Student: How does a binder cover a surface where greasy side chains lie among charged ones, which are costly to pull away from water? The target is an acyl-coenzyme A thioesterase PaaI-like protein from Acetobacteraceae.

Its sequence: MDIQALEALMHAELPMTAAWGVRVLEAGDGEARLRLDPLPVLLRPGPTLSGPAMMGLADMAMWAALLAISGGEDRSLTASLSMQFLRPAGNAAVVAHARLIKPKGRSLYGEVLITRAADGVLVAHATSGWVAVSPAGGR

The starting 66-residue minibinder: DDDDDDDDAEEFLRAVRAFFSAFEEQYASFERSGNMTDDDREILQQLAQYFMSRIARFIRLARESQ

The two are predicted to dock like this:
Amino acid sequence: MDIQALEALMHAELPMTAAWGVRVLEAGDGEARLRLDPLPVLLRPGPTLSGPAMMGLADMAMWAALLAISGGEDRSLTASLSMQFLRPAGNAAVVAHARLIKPKGRSLYGEVLITRAADGVLVAHATSGWVAVSPAGGR
Amino acid sequence: DDDDDDDDAEEFLRAVRAFFSAFEEQYASFERSGNMTDDDREILQQLAQYFMSRIARFIRLARESQ
């Protein structure tokens, strides 16, 4: 799936991804990389990107990876998200890199590394499980 | 069709419960790891809207596959 089409799909289907200005940098082969710039609403005092902003970005990155391997027809929902905040992101852009570890089946699993865009320093790490709804059962 | 409807409804409810559980667990962990501020609450409200949109899309897709 083309990354511009993927980004447009995400923005159209989940308007918050557009409101946060999320960009798809790469997607495919069970991976995705998303960029988030530090909008004022996403910052906490410091200033630094907030934990909840990084939680949302990690979920969006997992979703992008799943959309890319499904050709935009992903029918899964987040079942777990566990995040460790390793370093302050700062008032700086970050990149979330999702990698699917188990990309197929009813239970899906992956991880997301969030790094500062400018220097690649790891600021957060997440693991996330998703549950796929069976298309055969619903169809 | 009744069997398909029952299976879809059960899968849907299971997925929605798992989704809320994932959100609640991470939200609680964030609260414990640091002090909540007004800025944190605003972002968490936006994140909740994002998750509600995820559920709304999920419901729409489930209806379209009926």

Tutor: In general, it matches nonpolar surfaces and offers partners to the polar groups it covers. This binder presents two helices. All structures and outcomes here are computed predictions, plausible but never measured. Each round edits the best design so far, the template.

Student: Does S65→E weaken the interaction?

Tutor: No, the predicted interaction is essentially unaffected. Serine on helix 2 only grazes target R75, while glutamate forms a salt bridge with it and rests against P135. That brings no clear benefit, so the template stays.

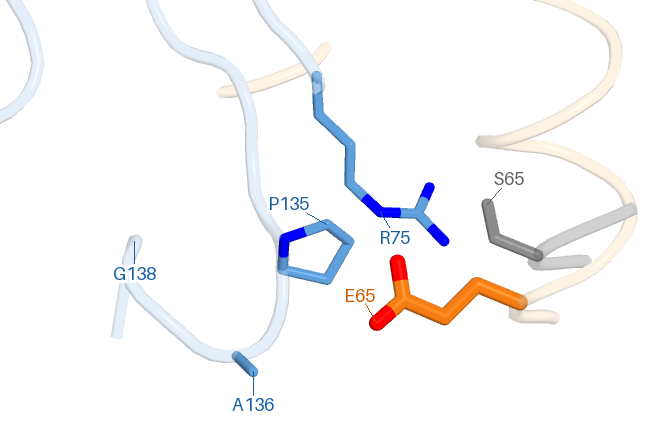
S65→E near target R75 and P135, with the old side chain gray, the new one orange and target residues blue. Here and below, any dashes link polar atoms that lie close in one sampled model; the text counts only contacts that most of the models share.

Student: Characterise the outcome of I43→K + R54→F.

Tutor: Impaired binding is predicted. On helix 2, I43 nestles against target V41, L42 and P52, while binder R54 pairs with target D59 and hydrogen-bonds to T78. The variant cannot be placed reliably. Putting charge in a greasy patch or taking away an acid's partner could each be responsible.

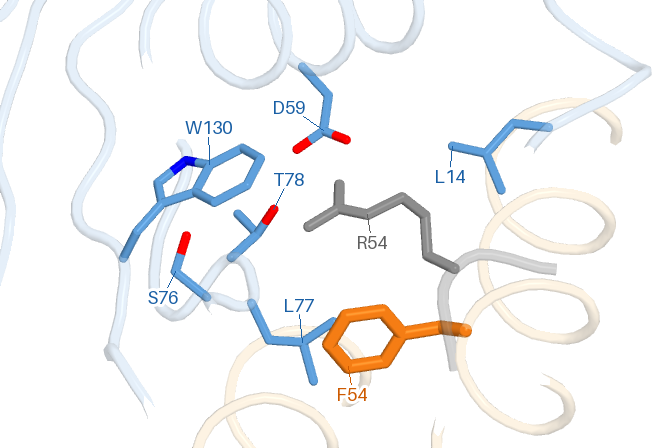
R54→F laid onto the template's pose, near target D59, T78 and W130.

Student: Would F19→L make a stronger or a weaker candidate?

Tutor: Neither; it is modelled as equivalent. F19 on helix 1 lies against target L77 and T78. The leucine variant's placement is uncertain, so contacts cannot explain the tie, and phenylalanine stays.

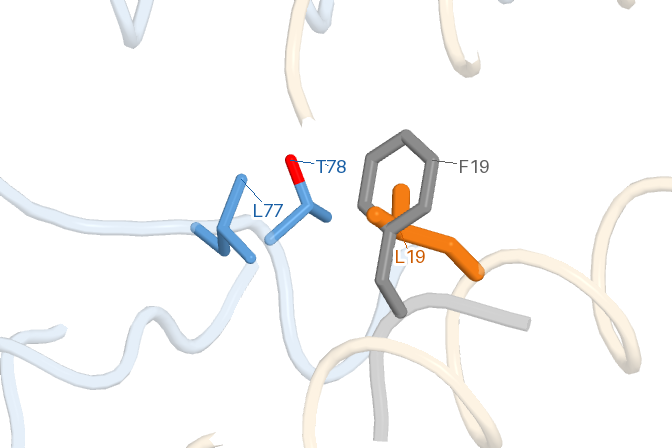
F19→L beside target L77 and T78.

Student: Does D40→E + L44→Y loosen the interaction?

Tutor: No, it is predicted to tighten greatly, and this becomes the template. On helix 2, D40 hardly reaches target R44 and S50; the longer glutamate meets both, plus P52, and forms a salt bridge with R44. Tyrosine keeps leucine's contact with target P52 and adds M55. The binder also shifts, bringing its D8 to target R106 and its F12 to target L77 and V131. Extra reach plausibly helps, but neither edit can take sole credit.

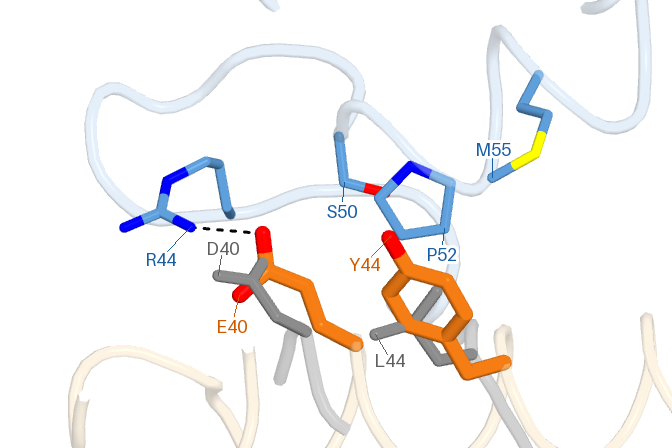
D40→E + L44→Y with target R44, S50, P52 and M55.

Student: What is the binding outcome of F12→A?

Tutor: About unchanged, by prediction, so the template stays. F12 on helix 1 spreads across target L77, V131, A132 and V133, whereas alanine touches only V131. A well-packed ring can apparently be dispensable.

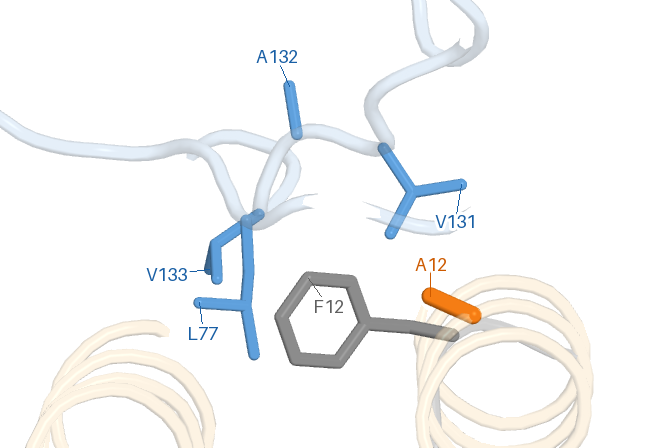
F12→A beside target L77 and V131 to V133.

Student: Is D8→K + F23→I a stronger or a weaker candidate?

Tutor: Far weaker, the prediction suggests. On helix 1, D8 pairs with target R106, and binder F23 leans on target M55. Lysine might repel the arginine, and isoleucine might fit poorly, but the variant has no dependable pose to inspect.

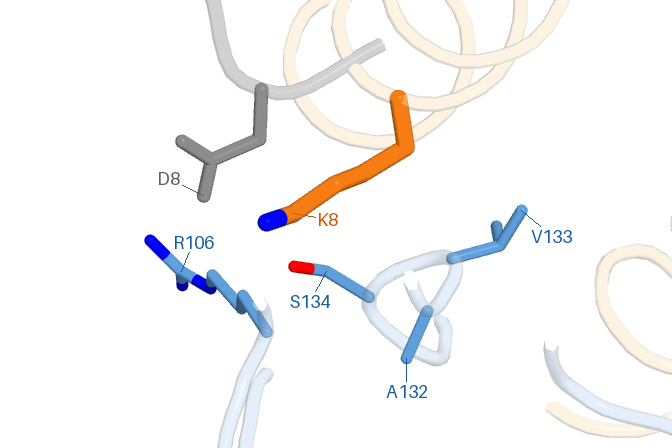
D8→K laid onto the template's pose, near target R106 and S134.

Student: Does Q46→M + Y50→F weaken binding?

Tutor: Yes, it is expected to. Both helix 2 edits remove a hydrogen bond: glutamine's to target W20 and tyrosine's to target D59. Methionine still meets target M16, while phenylalanine keeps only target L14. Leaving polar groups unpartnered may be the cost, though this round cannot separate the edits.

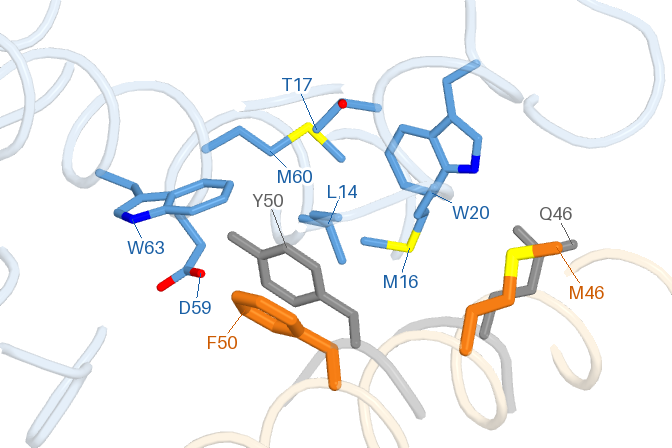
Q46→M + Y50→F among target L14, M16, W20 and D59.

Student: Describe the outcome of F12→Y + F58→D.

Tutor: Modelled binding is impaired. Tyrosine keeps target V131 but trades L77, A132 and V133 for R106 and S107. On helix 2, aspartate keeps target R75 but exchanges V133 for L77. A charge beside leucine may be unfavorable, though either edit could be responsible.

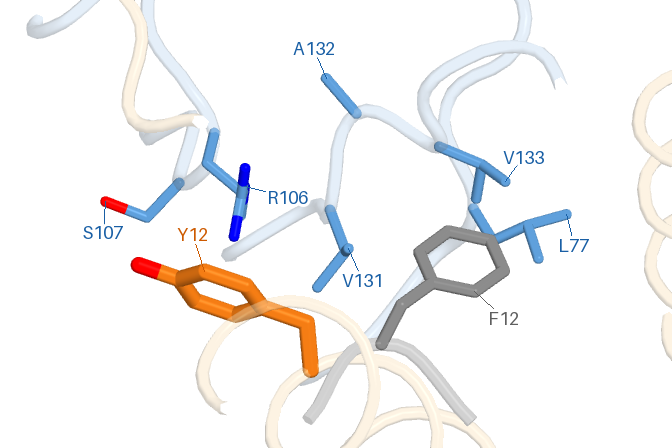
F12→Y near target R106, S107 and V131.

Student: Would Q26→V be stronger or weaker?

Tutor: Much weaker, by prediction. Glutamine on helix 1 only brushes target M55, and valine settles against it. Elsewhere, however, binder D8 loses its salt bridge to target R106, and binder F12 leaves target L77 and V131. The local gain may come at the expense of the helix's overall fit.

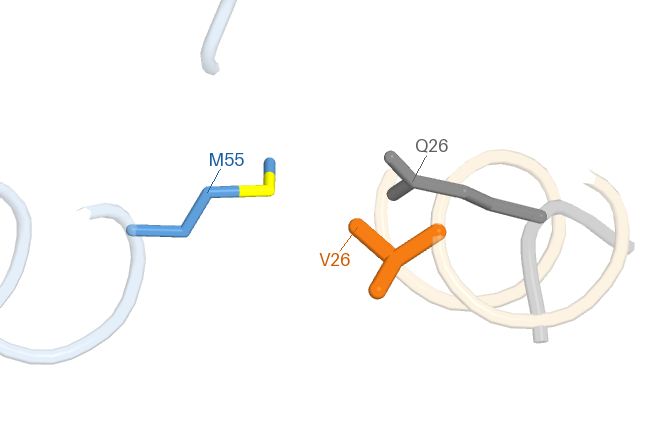
Q26→V beside target M55.

Student: Does Y44→F weaken the interaction?

Tutor: Yes, the predicted loss is large. Without the hydroxyl, the ring keeps target P52 but loses M55, and distant binder F12 loses target A132 and V133. No hydrogen bond is apparent for that hydroxyl, so the contacts do not fully explain the size of the effect.

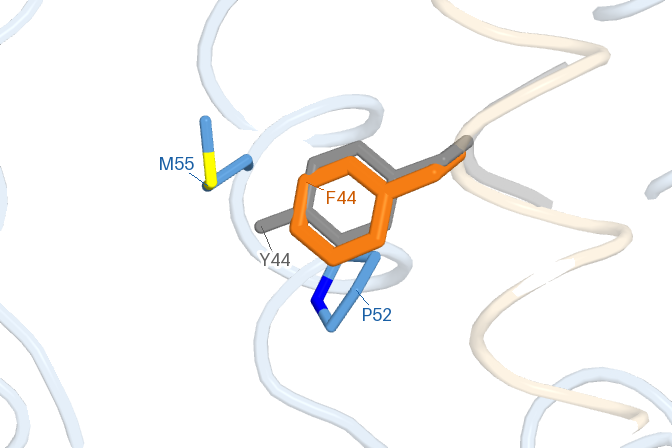
Y44→F with target P52 and M55.

Student: Characterise binding after D39→F + E40→A.

Tutor: Severely impaired, as computed. On helix 2, position 39 moves from target V41 to L43, R44 and P45. Alanine gives up all of glutamate's contacts, including the salt bridge to target R44, and the binder shifts. Losing that pair is a plausible cause, but the new ring could contribute.

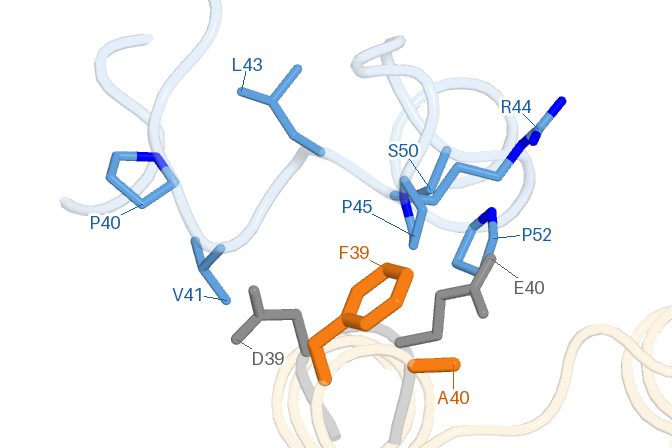
D39→F + E40→A near target V41, R44, P45 and S50.

Student: Is the F23→N variant a stronger or a weaker prospect?

Tutor: Far weaker in the prediction, with no trustworthy placement. Binder F23 covers target M55, and a small polar amide is probably a poor substitute against that greasy side chain.

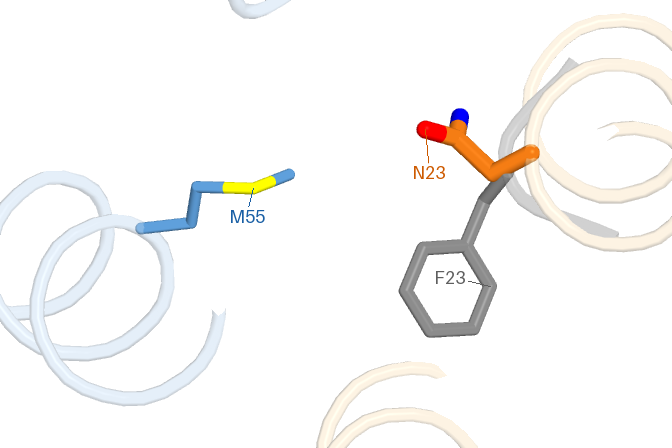
F23→N beside target M55.

Student: Does Y50→R weaken binding?

Tutor: No, modelled binding is essentially unaffected, and the template stays. Arginine replaces the hydrogen bond to target D59 with a salt bridge and keeps L14, but loses M16 and M60. Charge pairing may offset the lost packing.

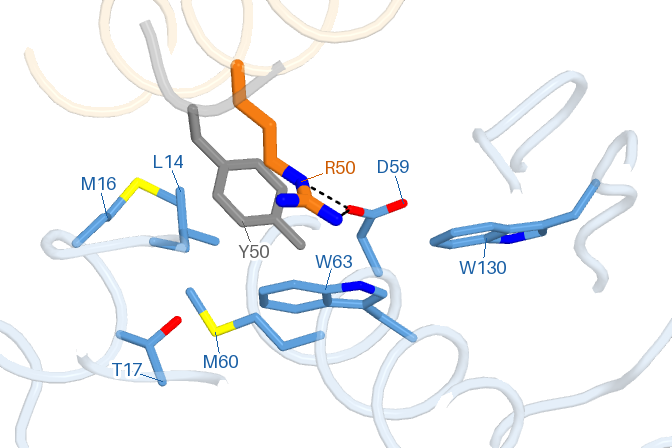
Y50→R among target L14, M16, D59 and M60.

Student: What outcome follows F51→M?

Tutor: Greatly impaired binding is predicted. The ring on helix 2 rests against target D59, whereas methionine finds no lasting contact. Helix 1 rearranges its contacts too, with binder E11 replacing D8 as the salt-bridge partner of target R106. The rigid ring may help seat the binder.

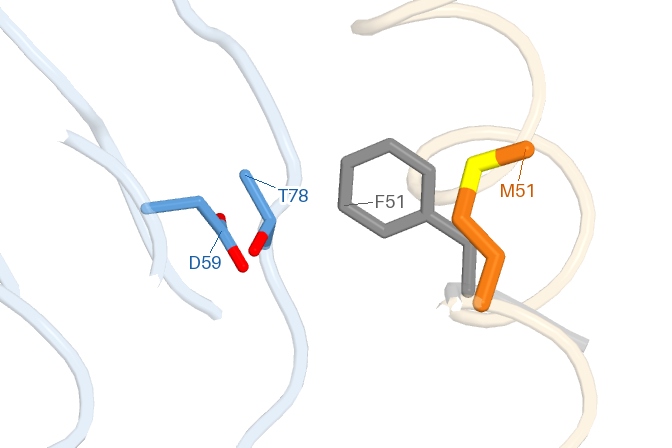
F51→M near target D59 and T78.

Student: Would A9→D give a stronger or a weaker candidate?

Tutor: Stronger, by prediction, and it becomes the template. Neither residue at this helix 1 position touches the target consistently, and binder Y44 even loses target M55. The contacts do not explain the gain.

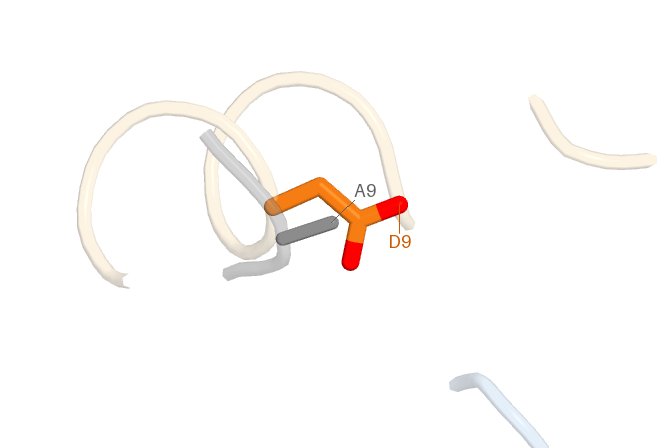
A9→D, with no target residue close enough to draw.

Student: Does F12→K + R57→V weaken the interaction?

Tutor: Yes, the computed interaction weakens. Lysine hydrogen-bonds to the backbone of target A132 but brings positive charge close to R106. On helix 2, valine loses arginine's salt bridge to target E13, its packing against W63 and its hydrogen bond to the G72 backbone. The binder shifts, and repulsion, lost contacts or both could explain the decline.

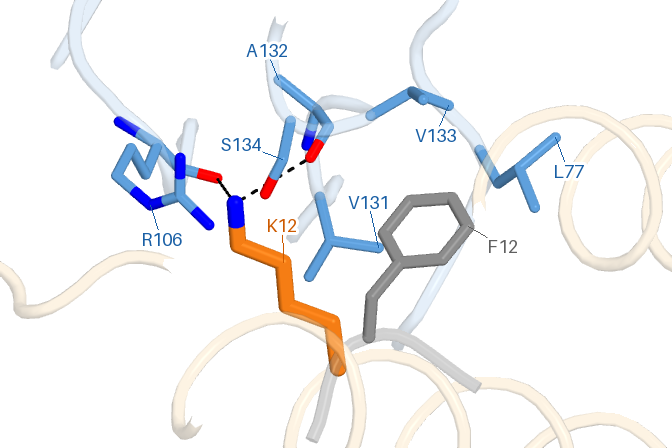
F12→K near target R106, V131 and A132.

Student: Characterise the outcome of Q46→M alone.

Tutor: Predicted binding is sharply impaired. Methionine lies against target M16 and W20 but loses glutamine's hydrogen bond to W20, and binder D8 and F12 shed contacts. This isolated edit suggests that the tryptophan is better served by a polar partner than by extra grease.

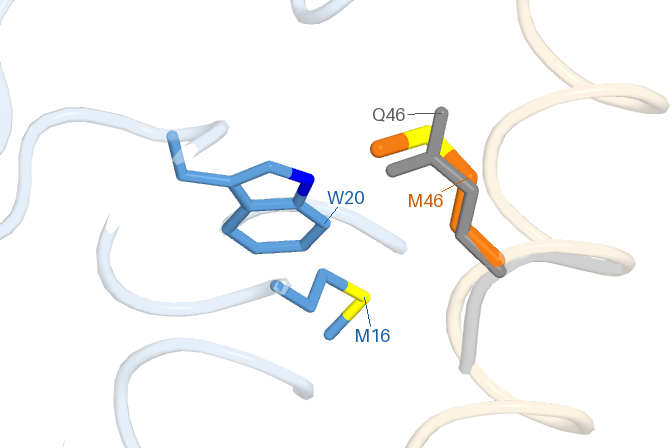
Q46→M beside target M16 and W20.

Student: Would Y50→M + R57→K be stronger or weaker?

Tutor: Stronger, as modelled, and both edits enter the template. Methionine keeps only target L14, giving up the hydrogen bond to D59. Lysine leaves target E13, W63 and G72 for a salt bridge and a backbone hydrogen bond with D74. Binder D9 now pairs with target R106 and bonds to the S134 backbone. These polar links may outweigh the losses, but neither edit is isolated.

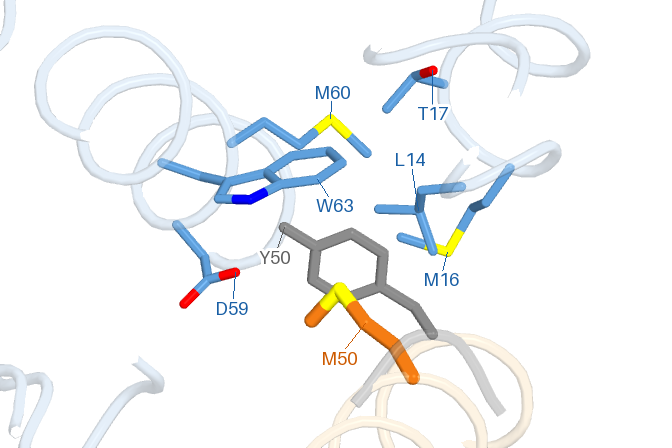
Y50→M among target L14, M16, D59 and M60.

Student: Which design is best overall?

Tutor: The one carrying A9→D + D40→E + L44→Y + Y50→M + R57→K. It is predicted to bind far better than the start, with a confidently modelled interface.

Its sequence: DDDDDDDDDEEFLRAVRAFFSAFEEQYASFERSGNMTDDEREIYQQLAQMFMSRIAKFIRLARESQ

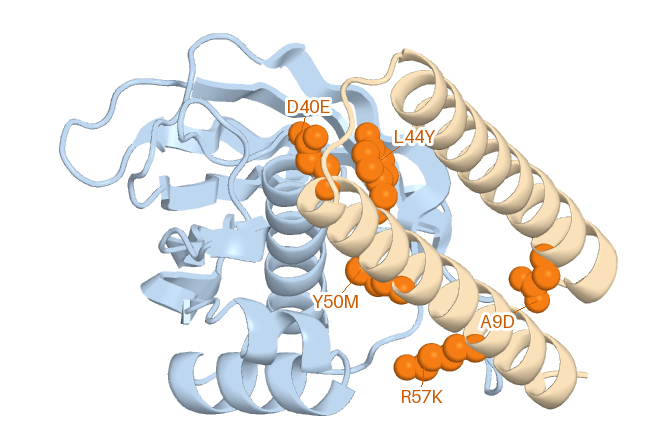
The final complex, with the target pale blue, the binder pale orange and side chains that differ from the start as orange spheres.

Student: So what does this target want from a binder?

Tutor: The predictions favor a nonpolar core, with binder F23, I43, Y44 and L47 covering the patch around target P52 and M55. They prefer tyrosine to phenylalanine at binder position 44, and favor keeping Q26 and F51, perhaps for overall seating. They also favor specific polar partners: binder E40 for target R44, binder Q46 for target W20, binder R54 for target D59, binder K57 for target D74 and binder D9 for target R106. The evidence at 40, 43, 54 and 57 comes only from paired edits, and L47 is untested.

There is some freedom at binder positions 12, 19, 50 and 65. The predictions argue against a small polar residue at 23 and against trading either glutamine for the greasier residues tried. More tentatively, they discourage putting charge against nonpolar patches or placing a positive side chain beside target R106.